A binder for this site had to cover nonpolar side chains and prolines while also accommodating the charged groups and loop backbone interspersed among them. The site lay across helices and loops of a DUF222 domain-containing protein from Actinomycetaceae, and the sequence used may represent a single domain.

Target sequence: MTTYNQTVYNKNYTSDALAALVAKQTAYGAFLGPDAVTLIGAELMAQRINPTNTELEAASRALCSRQVDGAAPPRIPDIIRAIRAQTIQAAMRTLPPELAGLLARLPEARHEAIKREYFSTVKAGMPAGEAVDEITHNHKHELETPRYVAYQYQPQINQ

Starting design, a 90-residue minibinder: MNKKIKNKLKSIFDYIRSIVRLGMENAEERIAEYIKEAAKILGLDVDTVIDLLIEFFEEYLEEDDGDDSDRDKKLMLRALKSIKKKRKKR

Here is the predicted structure of the unmutated complex.
Amino acid sequence: MTTYNQTVYNKNYTSDALAALVAKQTAYGAFLGPDAVTLIGAELMAQRINPTNTELEAASRALCSRQVDGAAPPRIPDIIRAIRAQTIQAAMRTLPPELAGLLARLPEARHEAIKREYFSTVKAGMPAGEAVDEITHNHKHELETPRYVAYQYQPQINQ
Amino acid sequence: MNKKIKNKLKSIFDYIRSIVRLGMENAEERIAEYIKEAAKILGLDVDTVIDLLIEFFEEYLEEDDGDDSDRDKKLMLRALKSIKKKRKKR
Repeated sequence: MTTYNQTVYNKNYTSDALAALVAKQTAYGAFLGPDAVTLIGAELMAQRINPTNTELEAASRALCSRQVDGAAPPRIPDIIRAIRAQTIQAAMRTLPPELAGLLARLPEARHEAIKREYFSTVKAGMPAGEAVDEITHNHKHELETPRYVAYQYQPQINQ
Repeated sequence: MNKKIKNKLKSIFDYIRSIVRLGMENAEERIAEYIKEAAKILGLDVDTVIDLLIEFFEEYLEEDDGDDSDRDKKLMLRALKSIKKKRKKR
């Protein structure tokens, strides 16, 4: 019964796709260590990267493609970088629900600028969850203006 | 130093850095187990691998630029020396 550390690692420790990625890289010569799945999962959690199985599979293919040319087998930072790249590509294609919720409370004229800010921030390497938090913080003053208060009052009451 | 051996030492370095930076439980046990596996694969004595890693970290620590990574570097080196000391007692 090891509840407090299992909670931190269970989301990533039991991921079949992450375990498959690590096993494939190890078979190709990567020297990742005995607890690599757990360690990489903890790194992803610390960086607020929550990859889907599809993204993990894509990262595995990208890492393998690099090795076809005789590149050195990946180290843990290389694997984290490959996984992050896949989550960034996915984030560039969709808006997180939290950001969509923020935009719904702001005038439509503001939406494109804030979307550009989000995508630019994520493209620069910030994890999507962190980017949403920062953008929400930077723009919360706009929700407090009389114009935005009036908008929130009417649509939310009628809806 | 052999390119293959150097790459393995870099992998161990990256592993130790991650363990220390994340504050993972049983850090010394995790590091010691990795070093044992690495030594087997490299065909080197475990104490030789530890000595090589300590030398590598001491050279790396000479680049004092004043950022917060200095604490992590010191913790990494302390962990390696602790592992070495515990092996000598056996």

All structures and binding outcomes described here were computed predictions, and none was measured in an experiment.

## Variant 1: I41Y

Binder Ile41, in helix 2, had no assignable partner because the starting design lacked a reliable placement on the target. Tyrosine there was predicted to be deleterious. The variant could not be placed either, so no contacts explained the loss, and the starting design remained the running best.

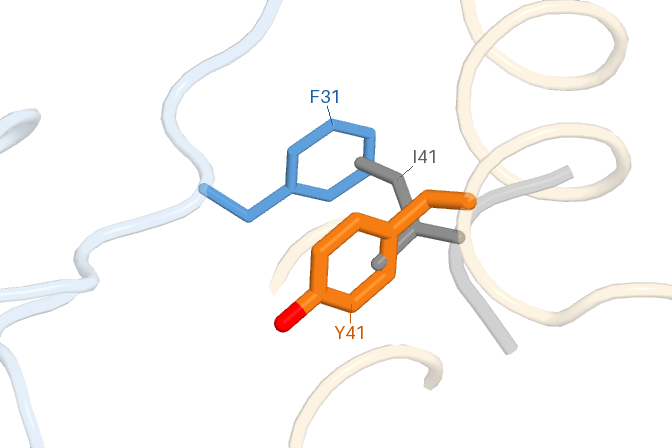
I41Y near target Phe31, with the old side chain in gray, the new one in orange and the target in blue. These views use one predicted model apiece and draw its polar contacts as dashes; the description keeps to bonds found in a majority of the models.

## Variant 2: E28V

Valine replaced binder Glu28, another helix 2 residue with no known partner. The substitution was predicted to be neutral and was not kept. The binding mode stayed unresolved.

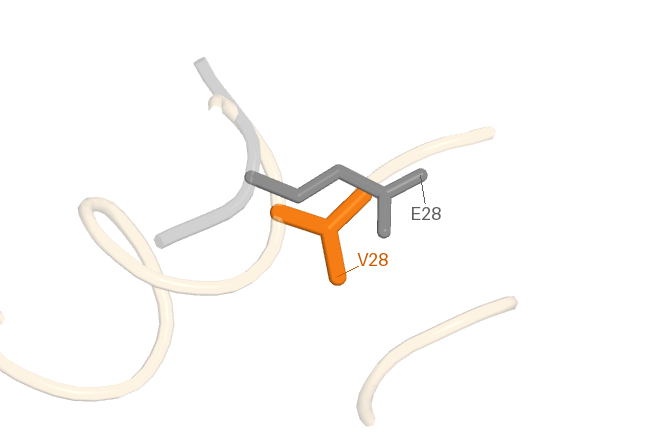
E28V, with no target residue close enough to draw.

## Variant 3: E33K

This substitution reversed the charge of binder Glu33 in helix 2, whose contacts were likewise undefined. The variant was predicted to bind better and became the running best. A defined complex emerged, with Lys33 resting against target Pro34. Removing a negative charge near target Asp35 may have helped, although no salt bridge appeared between the two positions.

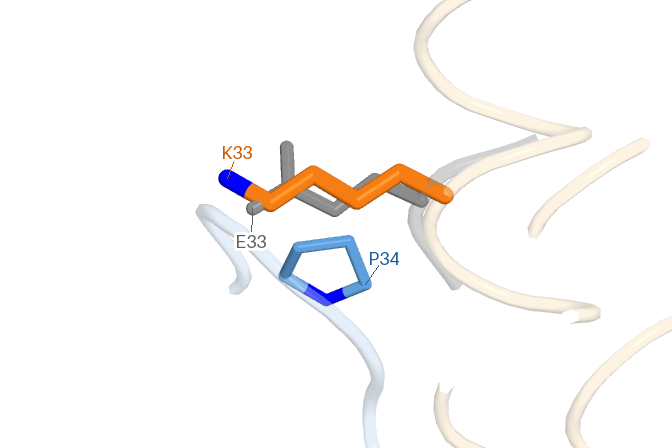
E33K beside target Pro34.

## Variant 4: S18A+K33R+E37K+A38L

In binder helix 1, Ser18 touched target Leu39 and hydrogen-bonded to target Glu43. In helix 2, Lys33 and Glu37 lay against target Pro34, and Ala38 against target Phe31. Replacing all four was predicted to be strongly deleterious, and the set was dropped. The binder lost its defined placement. A missing hydrogen bond or crowding by Leu38 could have contributed, but neither was tested separately.

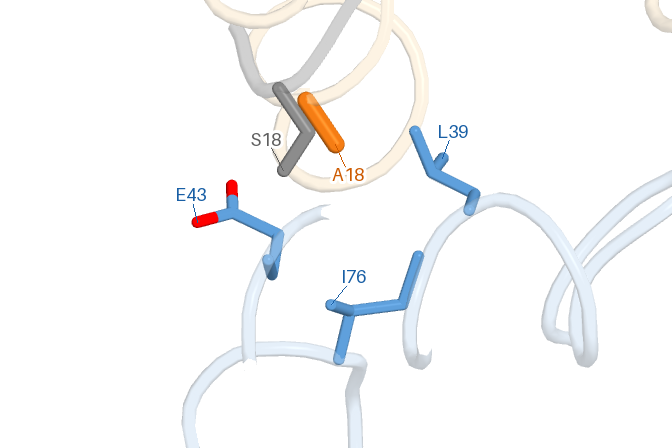
S18A, overlaid on the earlier design's pose, with target Leu39, Glu43 and Ile76.

## Variant 5: K10R+I19V+K33N+Y34P

Binder Lys10, Ile19 and Lys33 contacted target Arg75, Leu39 and Pro34, respectively. Binder Tyr34 lay along the target loop from Phe31 to Pro34, hydrogen-bonding to its backbone at Phe31 and Gly33. The variant was predicted to bind far worse and was discarded. No dependable complex remained. Proline, which lacks the amide hydrogen a helix uses, was a plausible but unproven cause.

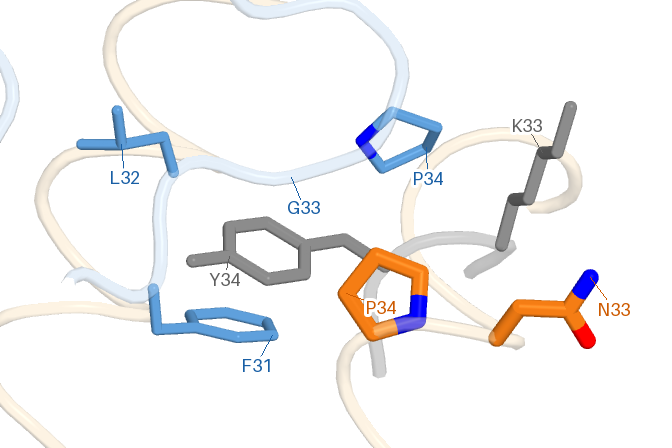
Y34P and K33N beside target Phe31, Leu32, Gly33 and Pro34.

## Variant 6: S18R+L22Y+M24W+E37Y

Binder Ser18 and Leu22 together covered target Leu39, Ala42 and Glu43. Met24, in a binder loop, grazed target Leu39, while binder Glu37 met target Pro34. Enlarging all four was predicted to be highly deleterious, and the running best stood. The binder's position became uncertain, perhaps because the interface could not absorb so much bulk at once.

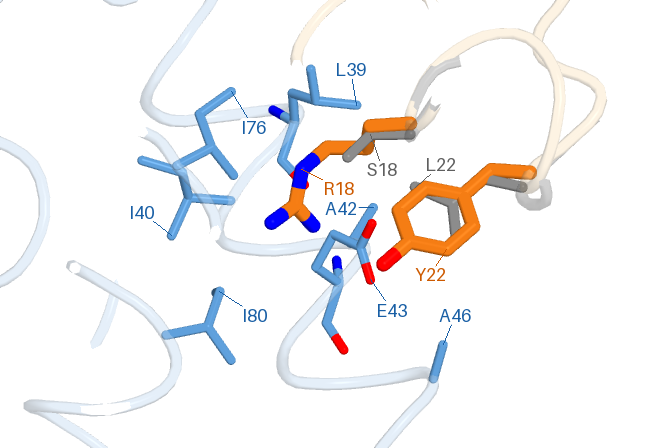
L22Y and S18R, overlaid on the earlier pose, near target Leu39, Ala42, Glu43 and Ile76.

## Variant 7: R90Q

Arg90, the binder's last residue, had no lasting contact with the target. Glutamine was predicted to be neutral and was not carried forward. It found no partner either, as suited a position outside the interface.

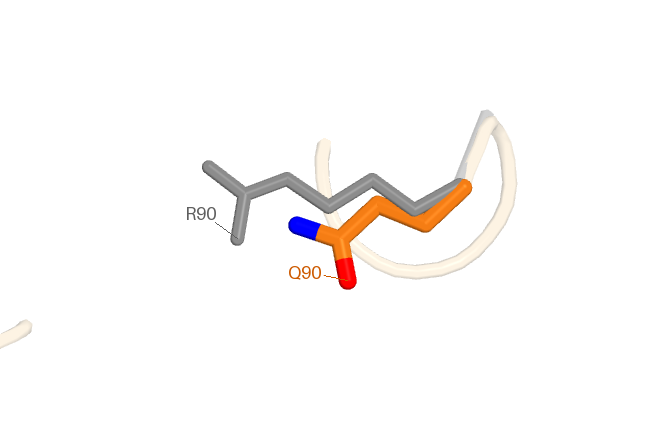
R90Q, with the old binder overlaid on the new pose and no target residue near enough to draw.

## Variant 8: L22F+A38I

Binder Leu22 in helix 1 sat against target Ala42 and Glu43, and binder Ala38 in helix 2 against target Phe31. With both replaced by larger nonpolar residues, the design was predicted to bind much worse and was set aside. It had no trustworthy placement. As in variant 4, limited room at position 38 was a possible reason, though the new phenylalanine could equally have been responsible.

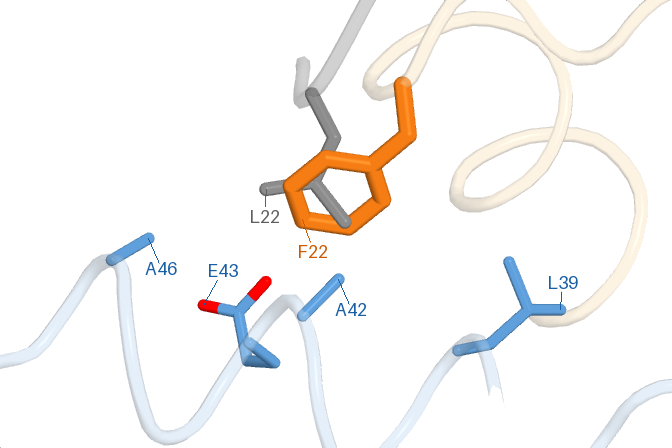
L22F near target Leu39, Ala42, Glu43 and Ala46.

## Variant 9: S18Y

Tyrosine replaced binder Ser18, which touched target Leu39 and hydrogen-bonded to target Glu43. This was predicted to be beneficial, giving a new running best. Tyr18 gave up the hydrogen bond but kept both neighbours and also reached target Ile76 and Pro77. Its ring probably helped by bridging nonpolar surfaces on separate target helices.

Elsewhere, binder Ile12 gained target Phe31, binder Leu22 traded target Glu43 for Leu39, and the hydrogen bond from binder Tyr15 moved from the target's Pro34 backbone to Asp35. Binder Lys33 left target Pro34, suggesting that this contact was dispensable.

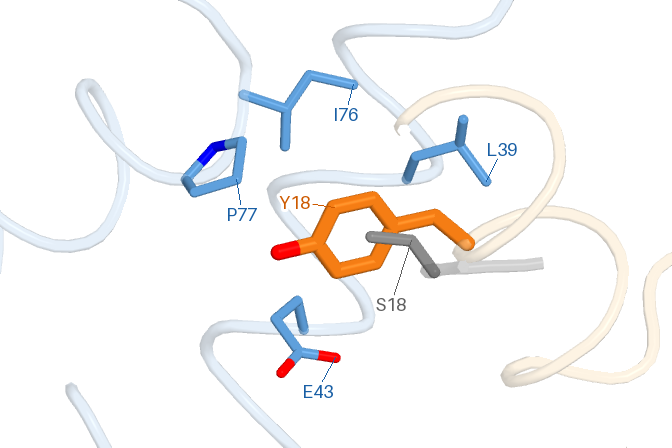
S18Y among target Leu39, Glu43, Ile76 and Pro77.

## Variant 10: M24I+E63D

Binder Met24 now lay against target Asp35 and Leu39, whereas Glu63 in binder helix 3 had no persistent partner. The pair was predicted to be deleterious and was not kept. Ile24 touched only target Leu39, and Asp63 remained unengaged. Isoleucine's shorter reach may have mattered in this background, but its effect was not isolated.

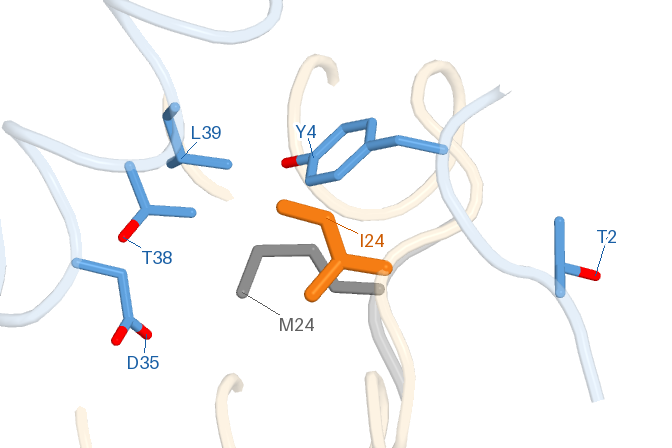
M24I with nearby target residues, including Asp35, Thr38 and Leu39.

## Variant 11: E28V

Valine was tried again at binder Glu28, which made no stable target contact in the running best. This time the variant was predicted to bind worse, so glutamate stayed. Val28 did not engage the target either, and the contacts left the result unexplained.

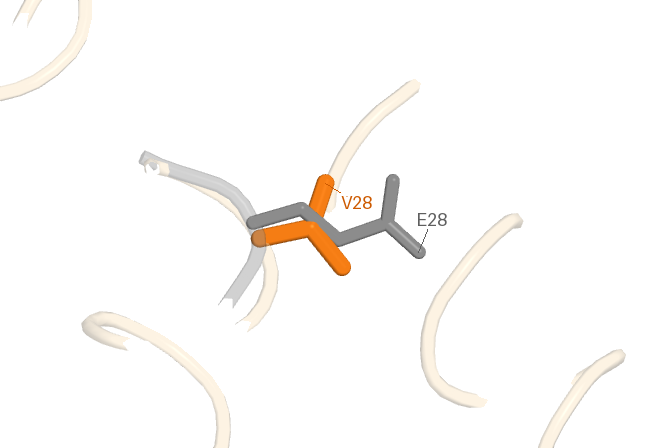
E28V, with the old binder overlaid on the new pose and no target residue within drawing range.

## Variant 12: Y15N

Tyr15 in binder helix 1 covered target Gly33, Pro34 and Leu39 and hydrogen-bonded to target Asp35. Asparagine was predicted to be deleterious and was not adopted. Asn15 kept target Leu39 and bonded to the backbone of target Leu32, but the ring's other contacts disappeared, and binder Leu22 slipped off target Leu39. In this background, the new bond apparently did not repay those losses.

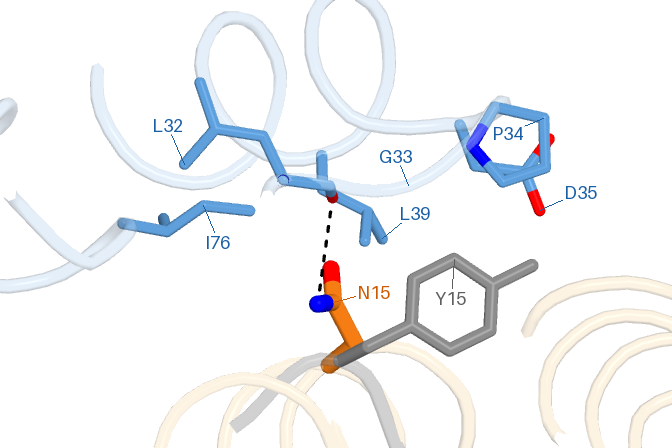
Y15N near target Leu32, Gly33, Pro34, Asp35 and Leu39.

## Variant 13: S11G+D14N+Y15R+R21K

All four substitutions fell in binder helix 1. Ser11 touched target Phe31, and Tyr15 engaged target Gly33 through Asp35 and Leu39. Asp14 lay against target Pro77 and formed a salt bridge with target Arg75, while Arg21 formed one with target Glu43. Far worse binding was predicted, leaving the running best unchanged. The complex was no longer well defined. Neutralizing Asp14 and loosening the helix with glycine were both possible causes.

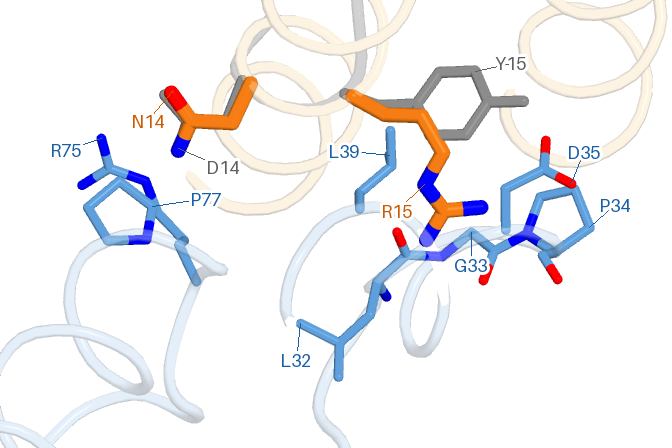
Y15R and D14N, overlaid on the earlier pose, near target Pro34, Asp35, Leu39, Arg75 and Pro77.

## Variant 14: K8V+Y15N+M24I+E63D

Lys8 in binder helix 1, which leaned on target Phe31, became valine alongside the substitutions of variants 10 and 12. Binder Tyr15 and Met24 both had target Asp35 and Leu39 among their partners, and binder Glu63 had none. The combination was predicted to be beneficial, and all four substitutions entered the running best.

Val8 stayed on target Phe31, Asn15 again bonded to the target's Leu32 backbone and touched its Leu39, and Ile24 only brushed that leucine. Binder Arg30 and Tyr34 picked up packing against target Asp35 and Leu32, respectively. Binder Ser11 and Ile12 stopped packing against target Phe31, as did binder Leu22 against target Leu39. Valine may have suited the aromatic ring better than lysine did. However, K8V was never tried alone, so the gain could also have depended on how the substitutions worked together.

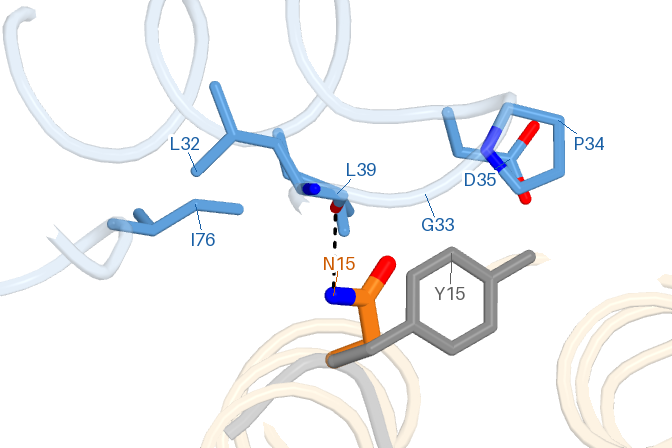
Y15N in the combined variant, near target Leu32, Pro34, Asp35 and Leu39.

## Variant 15: V8F+I19P

In binder helix 1, Val8 contacted target Phe31 and Ile19 contacted target Leu39. The double substitution was predicted to be severely deleterious and was rejected. No reliable arrangement of the chains remained. Proline likely distorted the helix, although crowding at position 8 could not be excluded.

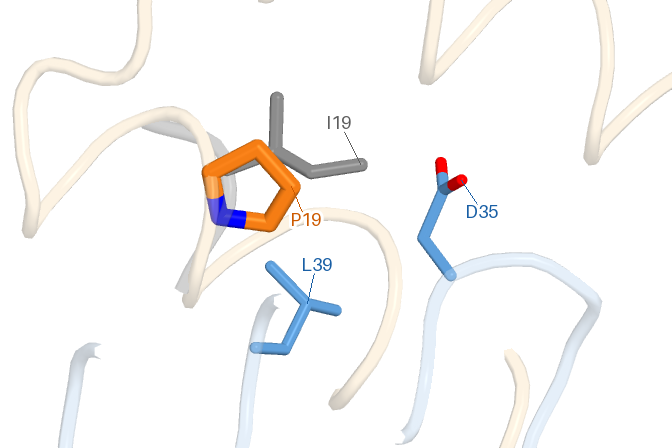
I19P near target Asp35 and Leu39.

## Variant 16: I24V+Y34R+A38R+Y60H

Binder Tyr34 lay along the target's Phe31 loop, and binder Ala38 met that same phenylalanine. Binder Ile24 and Tyr60, the latter in helix 3, made only glancing contact with target Leu39 and Arg75, respectively. The variant was predicted to bind far worse and went no further. Its placement was uncertain, plausibly because two long, charged arginines were ill suited to a largely nonpolar patch.

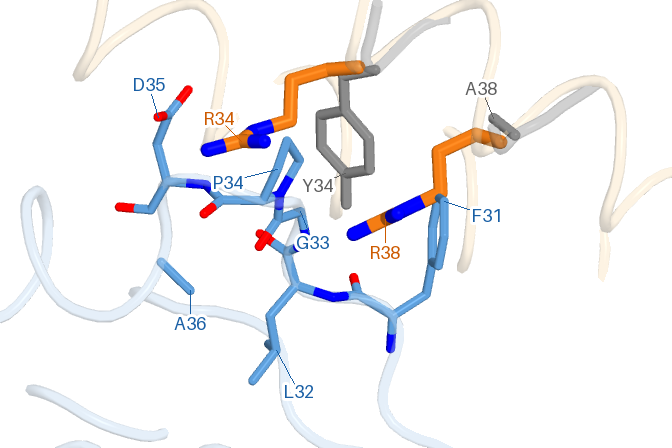
Y34R and A38R, overlaid on the earlier pose, beside target Phe31 through Ala36.

## Variant 17: Y34L+E37S

In binder helix 2, Tyr34 still spanned target Phe31 to Pro34 and bonded to the loop backbone, while Glu37 touched target Pro34. With leucine and serine in their places, the design was predicted to bind better and became the running best.

Leu34 sat against target Phe31 and Pro34 without hydrogen bonds, and Ser37 met target Phe31. Binder Asn7 gained a hydrogen bond to the backbone of target Pro73, while binder Ser11 and Ile24 settled against target Phe31 and Leu39, respectively. The smaller side chains may have let the binder seat more closely, though neither could be credited alone.

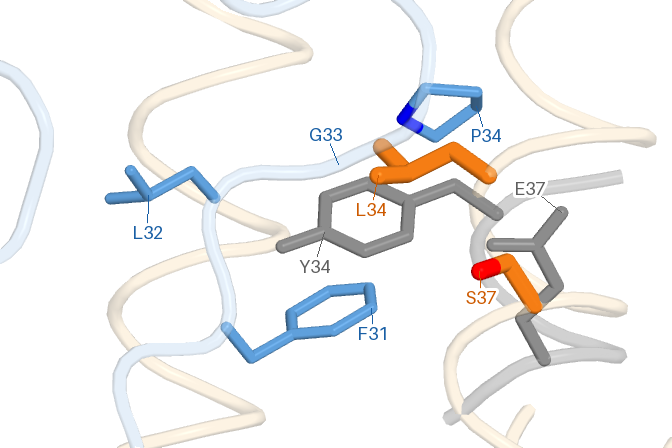
Y34L and E37S beside target Phe31, Leu32, Gly33 and Pro34.

## Variant 18: L34F

Phenylalanine replaced binder Leu34, the neighbour of target Phe31 and Pro34. It was predicted to be deleterious, so leucine stayed. The ring additionally reached target Leu32 and Gly33, but binder Asn7 lost its bond to target Pro73, binder Ser11 left target Arg75, and binder Ser37 left target Phe31. Broader local packing seemed to come at the expense of the fit elsewhere.

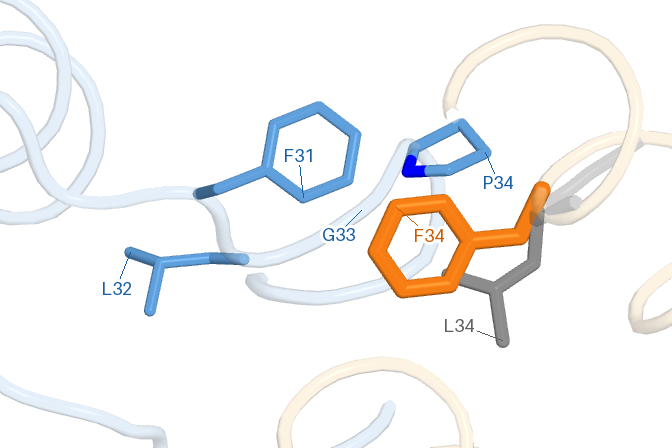
L34F beside target Phe31, Leu32, Gly33 and Pro34.

## The final design and what the target favored

Variant 17 was the overall best, carrying K8V+Y15N+S18Y+M24I+E33K+Y34L+E37S+E63D. It was predicted to bind far better than the starting design, with a confidently modelled interface.

Final sequence: MNKKIKNVLKSIFDNIRYIVRLGIENAEERIAKLIKSAAKILGLDVDTVIDLLIEFFEEYLEDDDGDDSDRDKKLMLRALKSIKKKRKKR

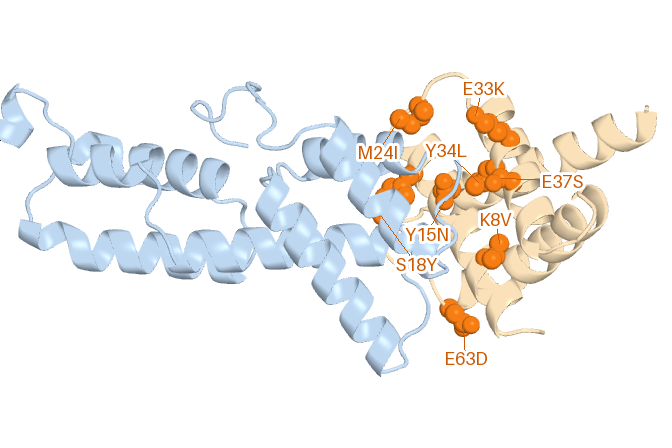
The final complex, with the target in pale blue, the binder in pale orange and side chains that differ from the start as orange spheres.

The predictions favored surrounding target Phe31 with small or aliphatic side chains, here binder Val8, Ser11, Leu34, Ser37, Ala38 and Ile41, with leucine preferred over phenylalanine at position 34. Around target Leu39 they favored an aromatic residue at binder position 18, long enough to reach target Ile76 and Pro77. Nonpolar binder Ile19, Leu22 and Ile24 completed the cover over target Leu39, Ala42 and Glu43.

Polar contacts bordered these patches. Binder Asp14 and Arg30 paired with the opposite charges of target Arg75 and Asp35, while binder Asn7, Ser11 and Asn15 bonded to the target backbone at Pro73, Phe31 and Leu32, respectively. Lysine was preferred over glutamate at binder position 33, beside target Pro34. Binder Asn15, Ile24 and Asp63 were favored only as part of a combination with Val8.

The predictions disfavored variants that put proline in the contacting helices, placed bulky or charged residues at binder position 38, enlarged binder Leu22, or removed the charge facing target Arg75. Each of these cautions came from substitutions made in groups, so they were less certain than the single comparisons at positions 18, 33 and 34.